User: The target is small ribosomal subunit protein bS6 from Candidatus Blackburnbacteria, possibly just one domain of it.

Target sequence: MRQYELTTVLAGDITDAQQKKFTDKLEKLVGSLGGNVEKTDFWGKKTLAYSIKKSTSGVYYSLSVNLPEDQASVLNREVELDEEVLRHLLVVSEGKLQAPNSKKQTKEERIEEQPKRERKTTKKTK

Starting minibinder: GLLREAAEMVFRFLTHGSPEELEALLARFESILNGGGLSPSERRTIESAIEIAREALEAARRQ

Predicted structure:
Amino acid sequence: MRQYELTTVLAGDITDAQQKKFTDKLEKLVGSLGGNVEKTDFWGKKTLAYSIKKSTSGVYYSLSVNLPEDQASVLNREVELDEEVLRHLLVVSEGKLQAPNSKKQTKEERIEEQPKRERKTTKKTK
Amino acid sequence: GLLREAAEMVFRFLTHGSPEELEALLARFESILNGGGLSPSERRTIESAIEIAREALEAARRQ
Repeated sequence: MRQYELTTVLAGDITDAQQKKFTDKLEKLVGSLGGNVEKTDFWGKKTLAYSIKKSTSGVYYSLSVNLPEDQASVLNREVELDEEVLRHLLVVSEGKLQAPNSKKQTKEERIEEQPKRERKTTKKTK
Repeated sequence: GLLREAAEMVFRFLTHGSPEELEALLARFESILNGGGLSPSERRTIESAIEIAREALEAARRQ
């Protein structure tokens, strides 16, 4: 079981309903593969520097996922096949330091990268 | 670390990268890939990032 971060860029004209279908599909898929989605971050809609499949903007989602290593290729392929996904990247998380899901509260967004202490420690210790 | 930074750079370039920056990024990813020490999953991640960056570069050059 490894931690992954799945970053996806969805077609810029995707509707809110289609976005929910996408995130729901991923949650079910990951669960069926023996994992779970820990967090889904909406990064917003952004103008693309270059057109992709005739889209000039994209809707960005980043998902933190726990998944058996031998299932990562299955998840990757299923995301690749989704027609609304312009681009995606499945990255092994560094998964070290503190638990990112400590008492999650509304006033802080950086649960996953907090008080840790390496180079970001240079940021937060100062 | 390195793989997460690579992913962030790839997606940043989709919003405001130049062909020159994409070419530099590709060289960097290829260096990482050739350096070894990656798990099969990590290797697949870098290969996917390379594919994305190449497609973005080609699309930028056609415009």

All structures and binding outcomes here are computed, not measured.

Round 1 mutates the binder with R4N and F11A in helix 1 and E55Y in helix 3. The start has no reliable pose, so their old contacts are unknown. Tighter or looser binding?

Model: Looser, by prediction. The variant has no reliable pose either, so contacts offer no explanation. The start remains the reference.

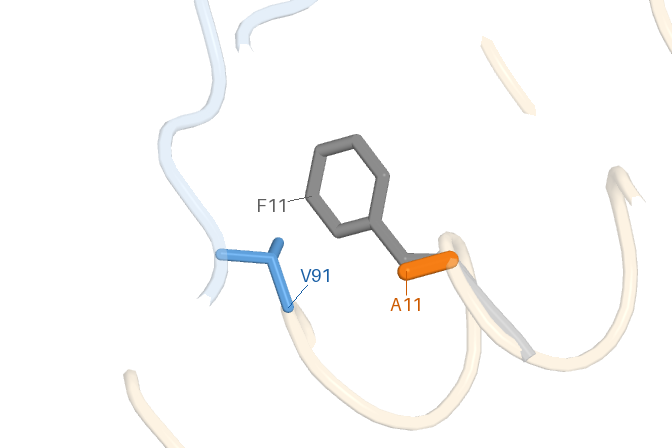
F11A near target V91, with the old binder overlaid on the new pose; old side chains are gray, new ones orange and target residues blue. Throughout, dashed lines are the polar contacts of just the one model drawn; the text goes by what most predictions agree on, which may be fewer bonds.

User: Round 2 combines G17V in a loop with T45I and S48A in helix 3, again without known contacts. Which way does that push binding?

Model: Downward, in the prediction. The binder still finds no convincing placement, and no single mutation can be blamed.

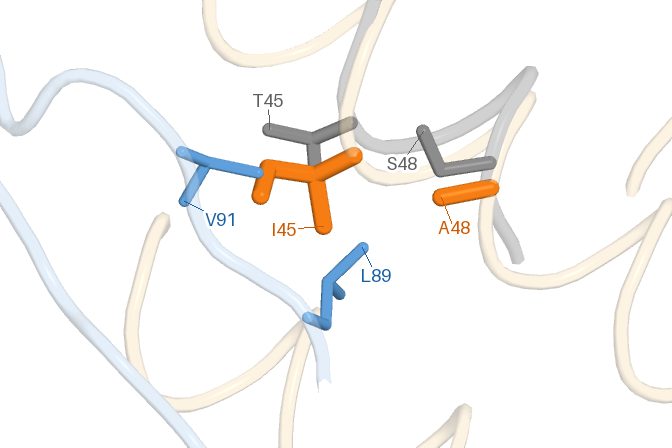
T45I and S48A near target L89 and V91, with the old binder overlaid on the new pose.

User: Round 3 brings L3N and E8R in helix 1 and A59L in helix 3, also without known contacts. Would binding get stronger?

Model: Yes, predicted binding gets much stronger, and a clear pose emerges. Binder N3 rests against target V91 and hydrogen-bonds to the backbone of target V92. Binder L59 lies against target Y50, while binder R8 makes no lasting contact. A polar anchor and a hydrophobic contact may together settle the helices, though the credit cannot be divided. All three enter the reference.

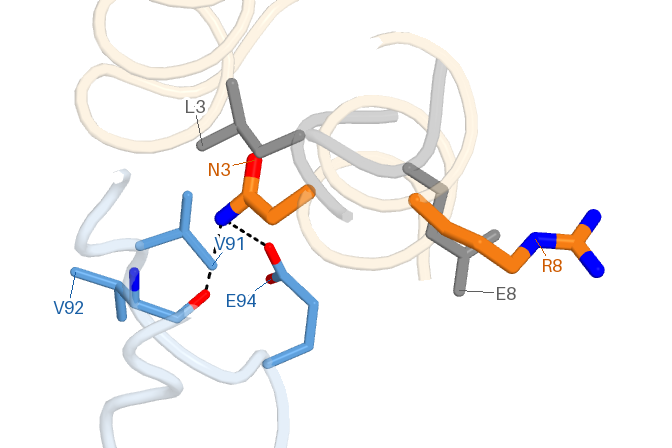
L3N and E8R with target V91, V92 and E94.

User: Round 4 is A56D in helix 3, where alanine only grazes target Y50. Does the target get a stronger partner than the reference?

Model: No, a weaker one is predicted. The aspartate packs against and hydrogen-bonds to target Y50 and forms a salt bridge with target R87. Binder L14 also reaches Y50. However, binder F11 and G17 lose backbone hydrogen bonds to target Y60 and Y50, respectively, and binder T15 leaves Y60. Those losses may outweigh the gains, and the reference stays.

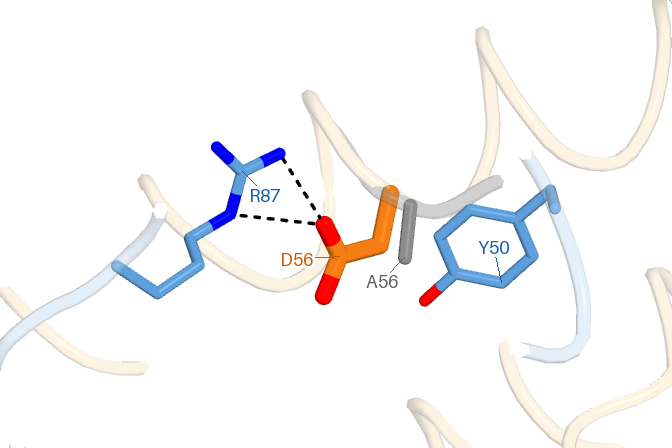
A56D with target Y50 and R87.

User: Round 5 is F11M. The phenylalanine sits against target T7, V9, Y60, R87, H88 and L89, with a backbone hydrogen bond to Y60. Tighter or looser?

Model: Neither, really, as modelled. Methionine keeps the hydrogen bond and touches target T7, R87 and H88. A flexible hydrophobic chain apparently suffices here despite covering less surface. The reference keeps F11.

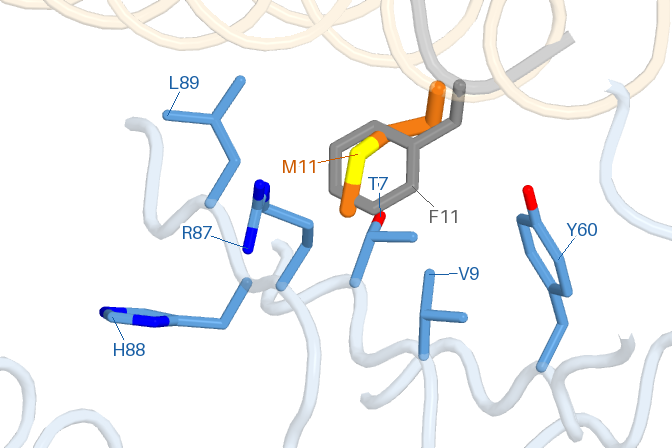
F11M with target T7, V9, Y60, R87, H88 and L89.

User: Round 6 is T15E in helix 1, where threonine leans on target K46 and Y60. In which direction does binding move?

Model: Nowhere; predicted binding stays about level. Glutamate still contacts target K46 and adds a salt bridge to it, but gives up Y60. The two effects may cancel, and the reference is unchanged.

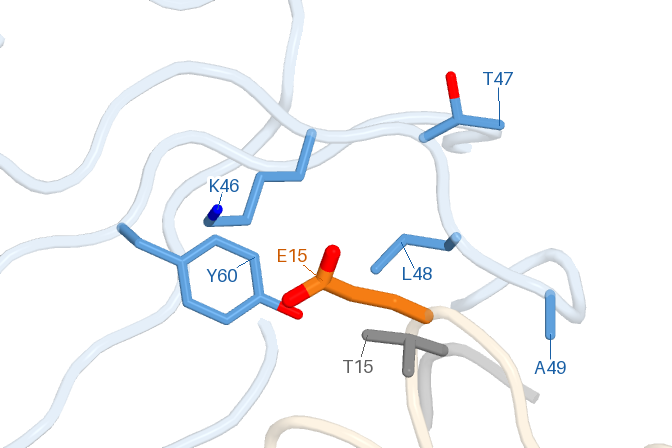
T15E with target K46, T47, L48, A49 and Y60.

User: Round 7 combines G1S, L14P and I32Y. Binder G1, at the chain's tip, and I32, in helix 2, have no stable contacts. Binder L14, in helix 1, touches target R87 and shares a backbone hydrogen bond with target A49. Would these strengthen binding?

Model: No, it is predicted to weaken sharply, with no dependable pose left. Proline in a helix is the natural suspect, but this round cannot separate the three.

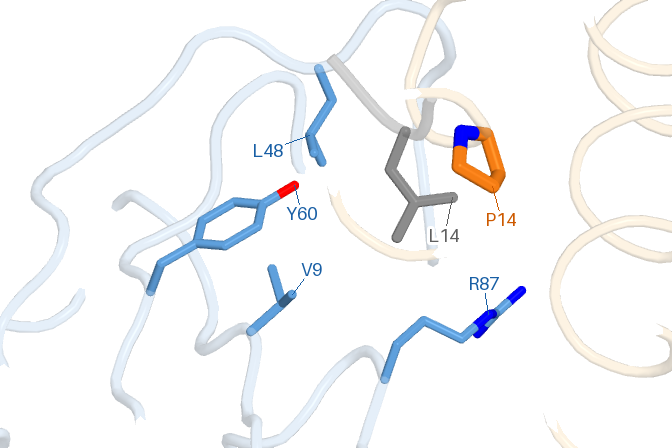
L14P overlaid on the earlier pose, with target V9, L48, Y60 and R87.

User: Round 8 takes L14P alone, replacing that same leucine beside target A49 and R87. Is this a stronger partner?

Model: No, a far weaker one in the prediction, again without a trustworthy pose. Proline alone is enough. It lacks a backbone amide hydrogen and tends to kink helices, so it probably disturbs the backbone that pairs with target A49.

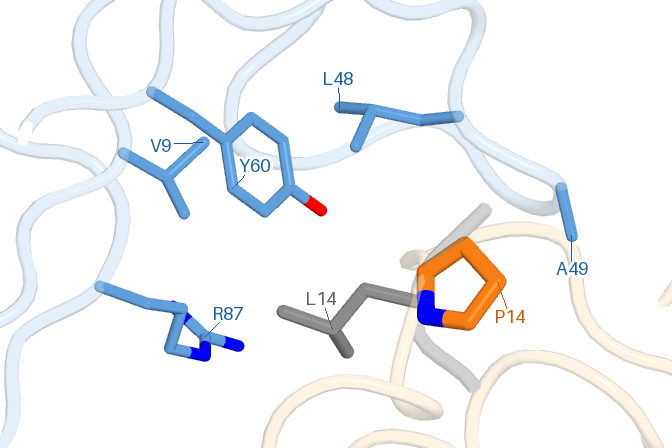
L14P overlaid on the earlier pose, with target V9, L48, A49, Y60 and R87.

User: Round 9 is F13M in helix 1, where phenylalanine just brushes target Y50. Tighter or looser?

Model: Tighter, as computed. Binder M13 makes a backbone hydrogen bond to target Y50 and binder L14 now packs against that tyrosine, while binder G17 loses its bond to it. The slimmer side chain may let the helix settle better against this target loop. F13M joins the reference.

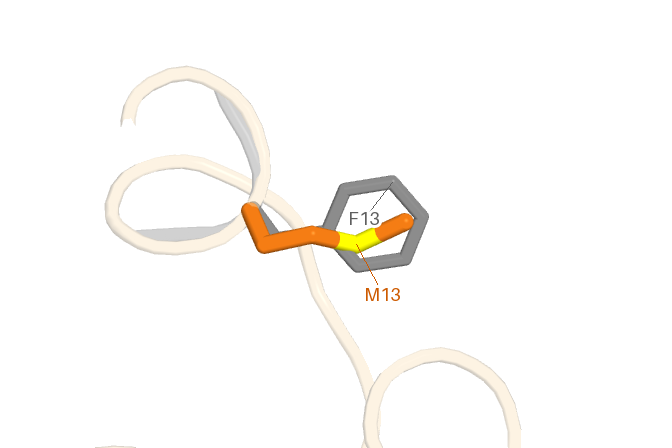
Close-up of F13M, with no target residue near enough to be drawn.

User: Round 10 is T45F in helix 3, where threonine rests on target V91. Where does that push binding?

Model: Steeply downward, by prediction, and the pose becomes uncertain. An aromatic ring is probably too bulky where the helix meets this target strand.

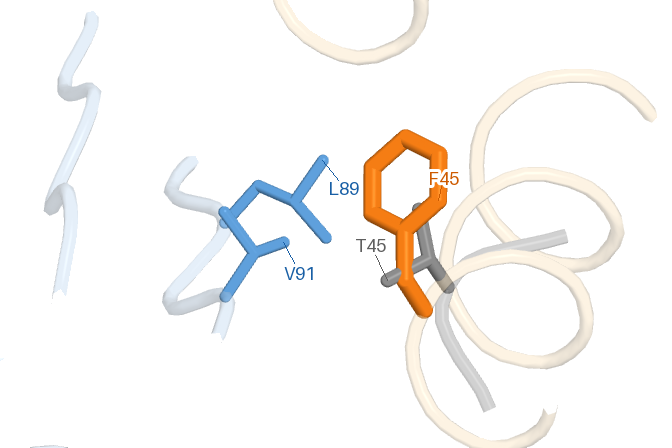
T45F with target L89 and V91.

User: Round 11 is L22Y in helix 2, where leucine sits against target Y50. Would binding strengthen?

Model: No, modelled binding would weaken greatly, with no clear placement. The larger, more polar tyrosine may crowd target Y50 or upset the packing of the binder's own helices.

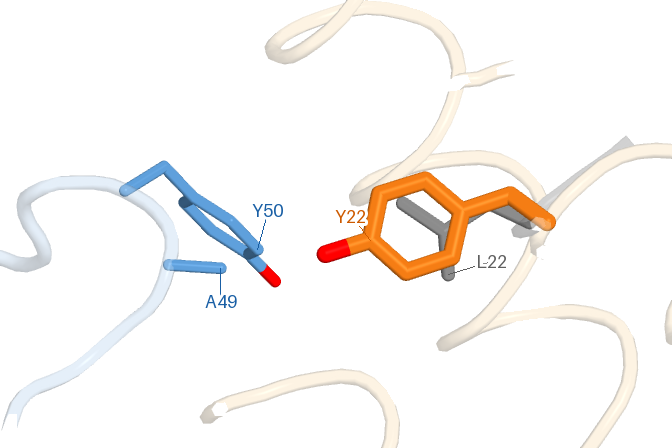
L22Y with target A49 and Y50.

User: Round 12 is N3R, replacing the asparagine that touches target V91 and bonds to the backbone of V92. Does that make a stronger partner?

Model: No, a much weaker one is expected, and the pose is no longer reliable. Asparagine's short amide suits a nearby backbone, whereas the long, charged arginine probably cannot reproduce that geometry.

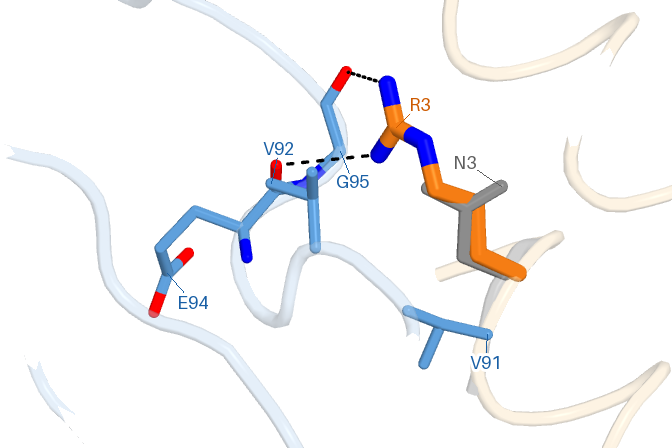
N3R with target V91, V92, E94 and G95.

User: Round 13 is E55V, where glutamate forms a salt bridge with target R87. Tighter or looser?

Model: Far looser, the prediction says, with no settled pose. Valine cannot pair with the arginine's charge and is less comfortable in a helix, and either could matter. The reference keeps E55.

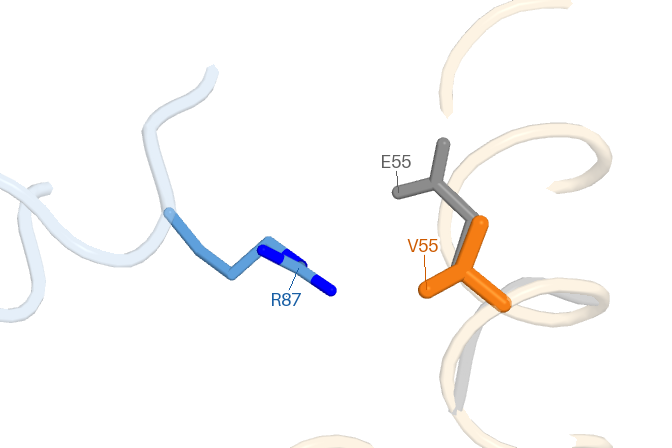
E55V overlaid on the earlier pose, with target R87.

User: Round 14 returns to A56D, now with M13 in the binder and the alanine packed against target Y50. Which way does binding go?

Model: Upward, as predicted for this background. Aspartate again packs against and hydrogen-bonds to target Y50 and pairs with target R87. This time the only loss is binder T15's contact with target Y60. The binder's G17 bond already went with F13M, so the same gains seem to cost less than in round 4. A56D enters the reference.

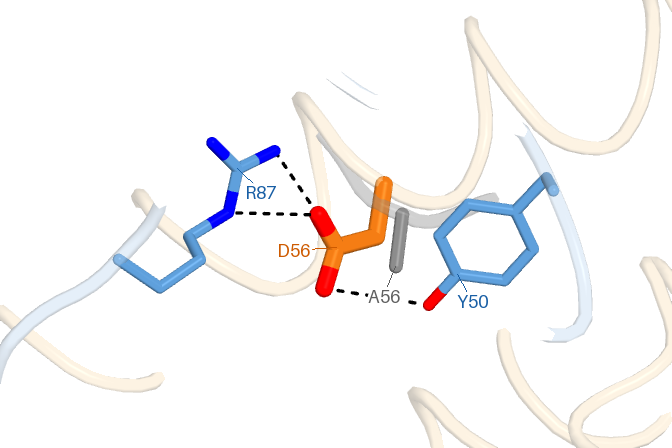
A56D with target Y50 and R87.

User: Round 15 revisits T15E, with the threonine now touching only target K46. Would binding get stronger?

Model: Yes, computed binding gets stronger. Glutamate keeps that contact and adds the salt bridge, although binder G1 loses a backbone hydrogen bond to target E94. Unlike in round 6, there is no contact with target Y60 to give up, which may make the charge pair a net gain. T15E is carried forward.

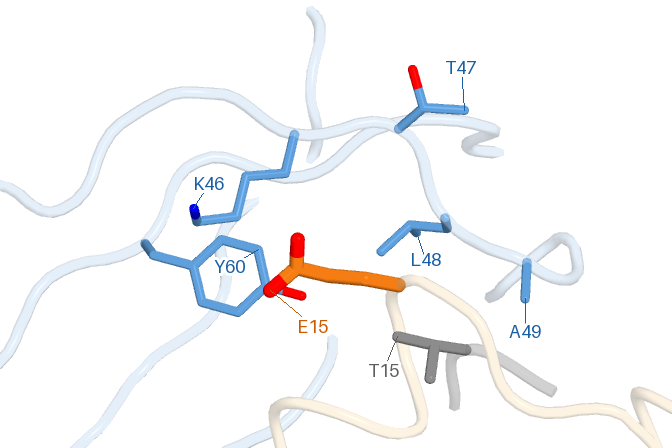
T15E with target K46, T47, L48, A49 and Y60.

User: Round 16 retries L14P. The leucine now touches target Y50 and R87 and still bonds to the backbone of A49. Is the result a stronger partner?

Model: No, a far weaker one is predicted, without a credible pose. The improvements elsewhere evidently cannot make up for proline's likely distortion of the helix.

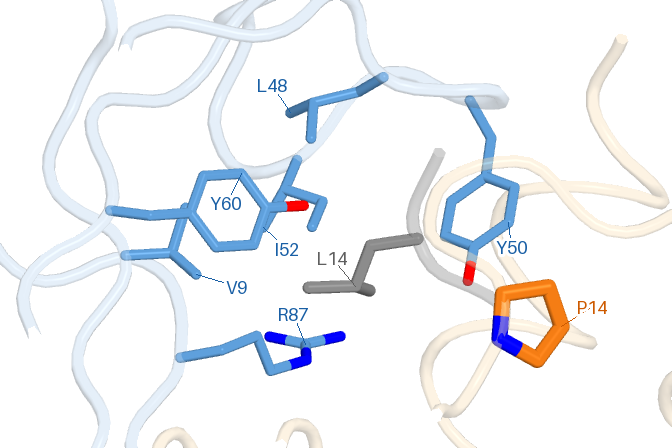
L14P overlaid on the earlier pose, with target V9, L48, Y50, I52, Y60 and R87.

User: Round 17 retries F11M. The ring still covers target T7, V9, Y60, R87, H88 and L89, now without its backbone hydrogen bond. Tighter or looser?

Model: Looser, as modelled. Methionine loses packing against target V9 and Y60, though it regains the backbone bond to Y60 and binder L14 picks up V9. The ring probably fills this patch more fully, but the contacts do not clearly explain why that matters here and not in round 5. F11 stays.

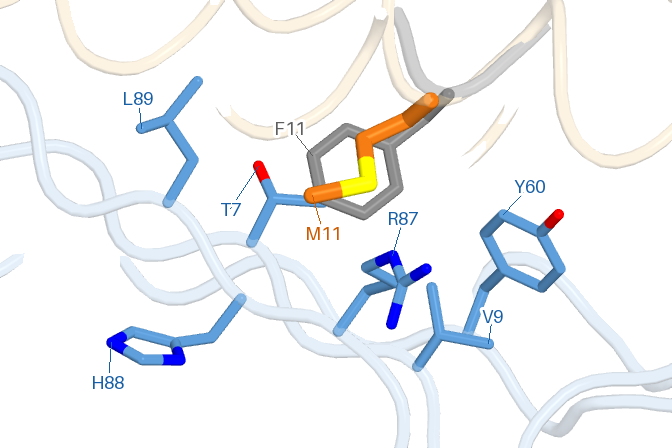
F11M with target T7, V9, Y60, R87, H88 and L89.

User: Which design comes out best, and what does this target want?

Model: The best is the round 15 reference, carrying L3N, E8R, F13M, T15E, A56D and A59L. It has a confidently modelled interface and is predicted to bind far better than the start.

Final sequence: GLNREAARMVFRMLEHGSPEELEALLARFESILNGGGLSPSERRTIESAIEIAREDLELARRQ

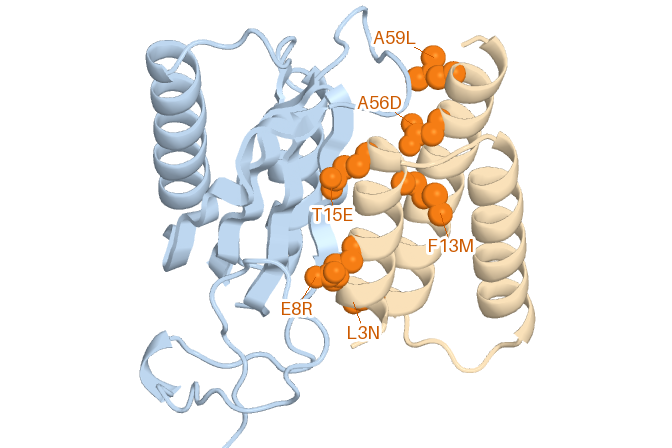
The whole final complex, with the target pale blue, the binder pale orange and side chains that differ from the start as orange spheres.

The predictions favor an aromatic ring at binder position 11, spread over the target's strands, and leucine at 14, with its backbone paired to target A49. Target Y50 is a hub for binder L14, L22, D56 and L59, and methionine does better than phenylalanine at binder position 13. Near target V91 and V92, the predictions prefer compact side chains, binder N3 and T45.

They also favor acidic residues facing the target's positive charges: binder E55 and D56 at target R87, and binder E15 at target K46. D56 and E15 help only after other mutations are in place, so an added salt bridge must be weighed against the contacts it displaces. The substitutions to avoid in the binder are proline at 14, arginine at 3, bulky rings at 22 or 45, and valine in place of the acid at 55.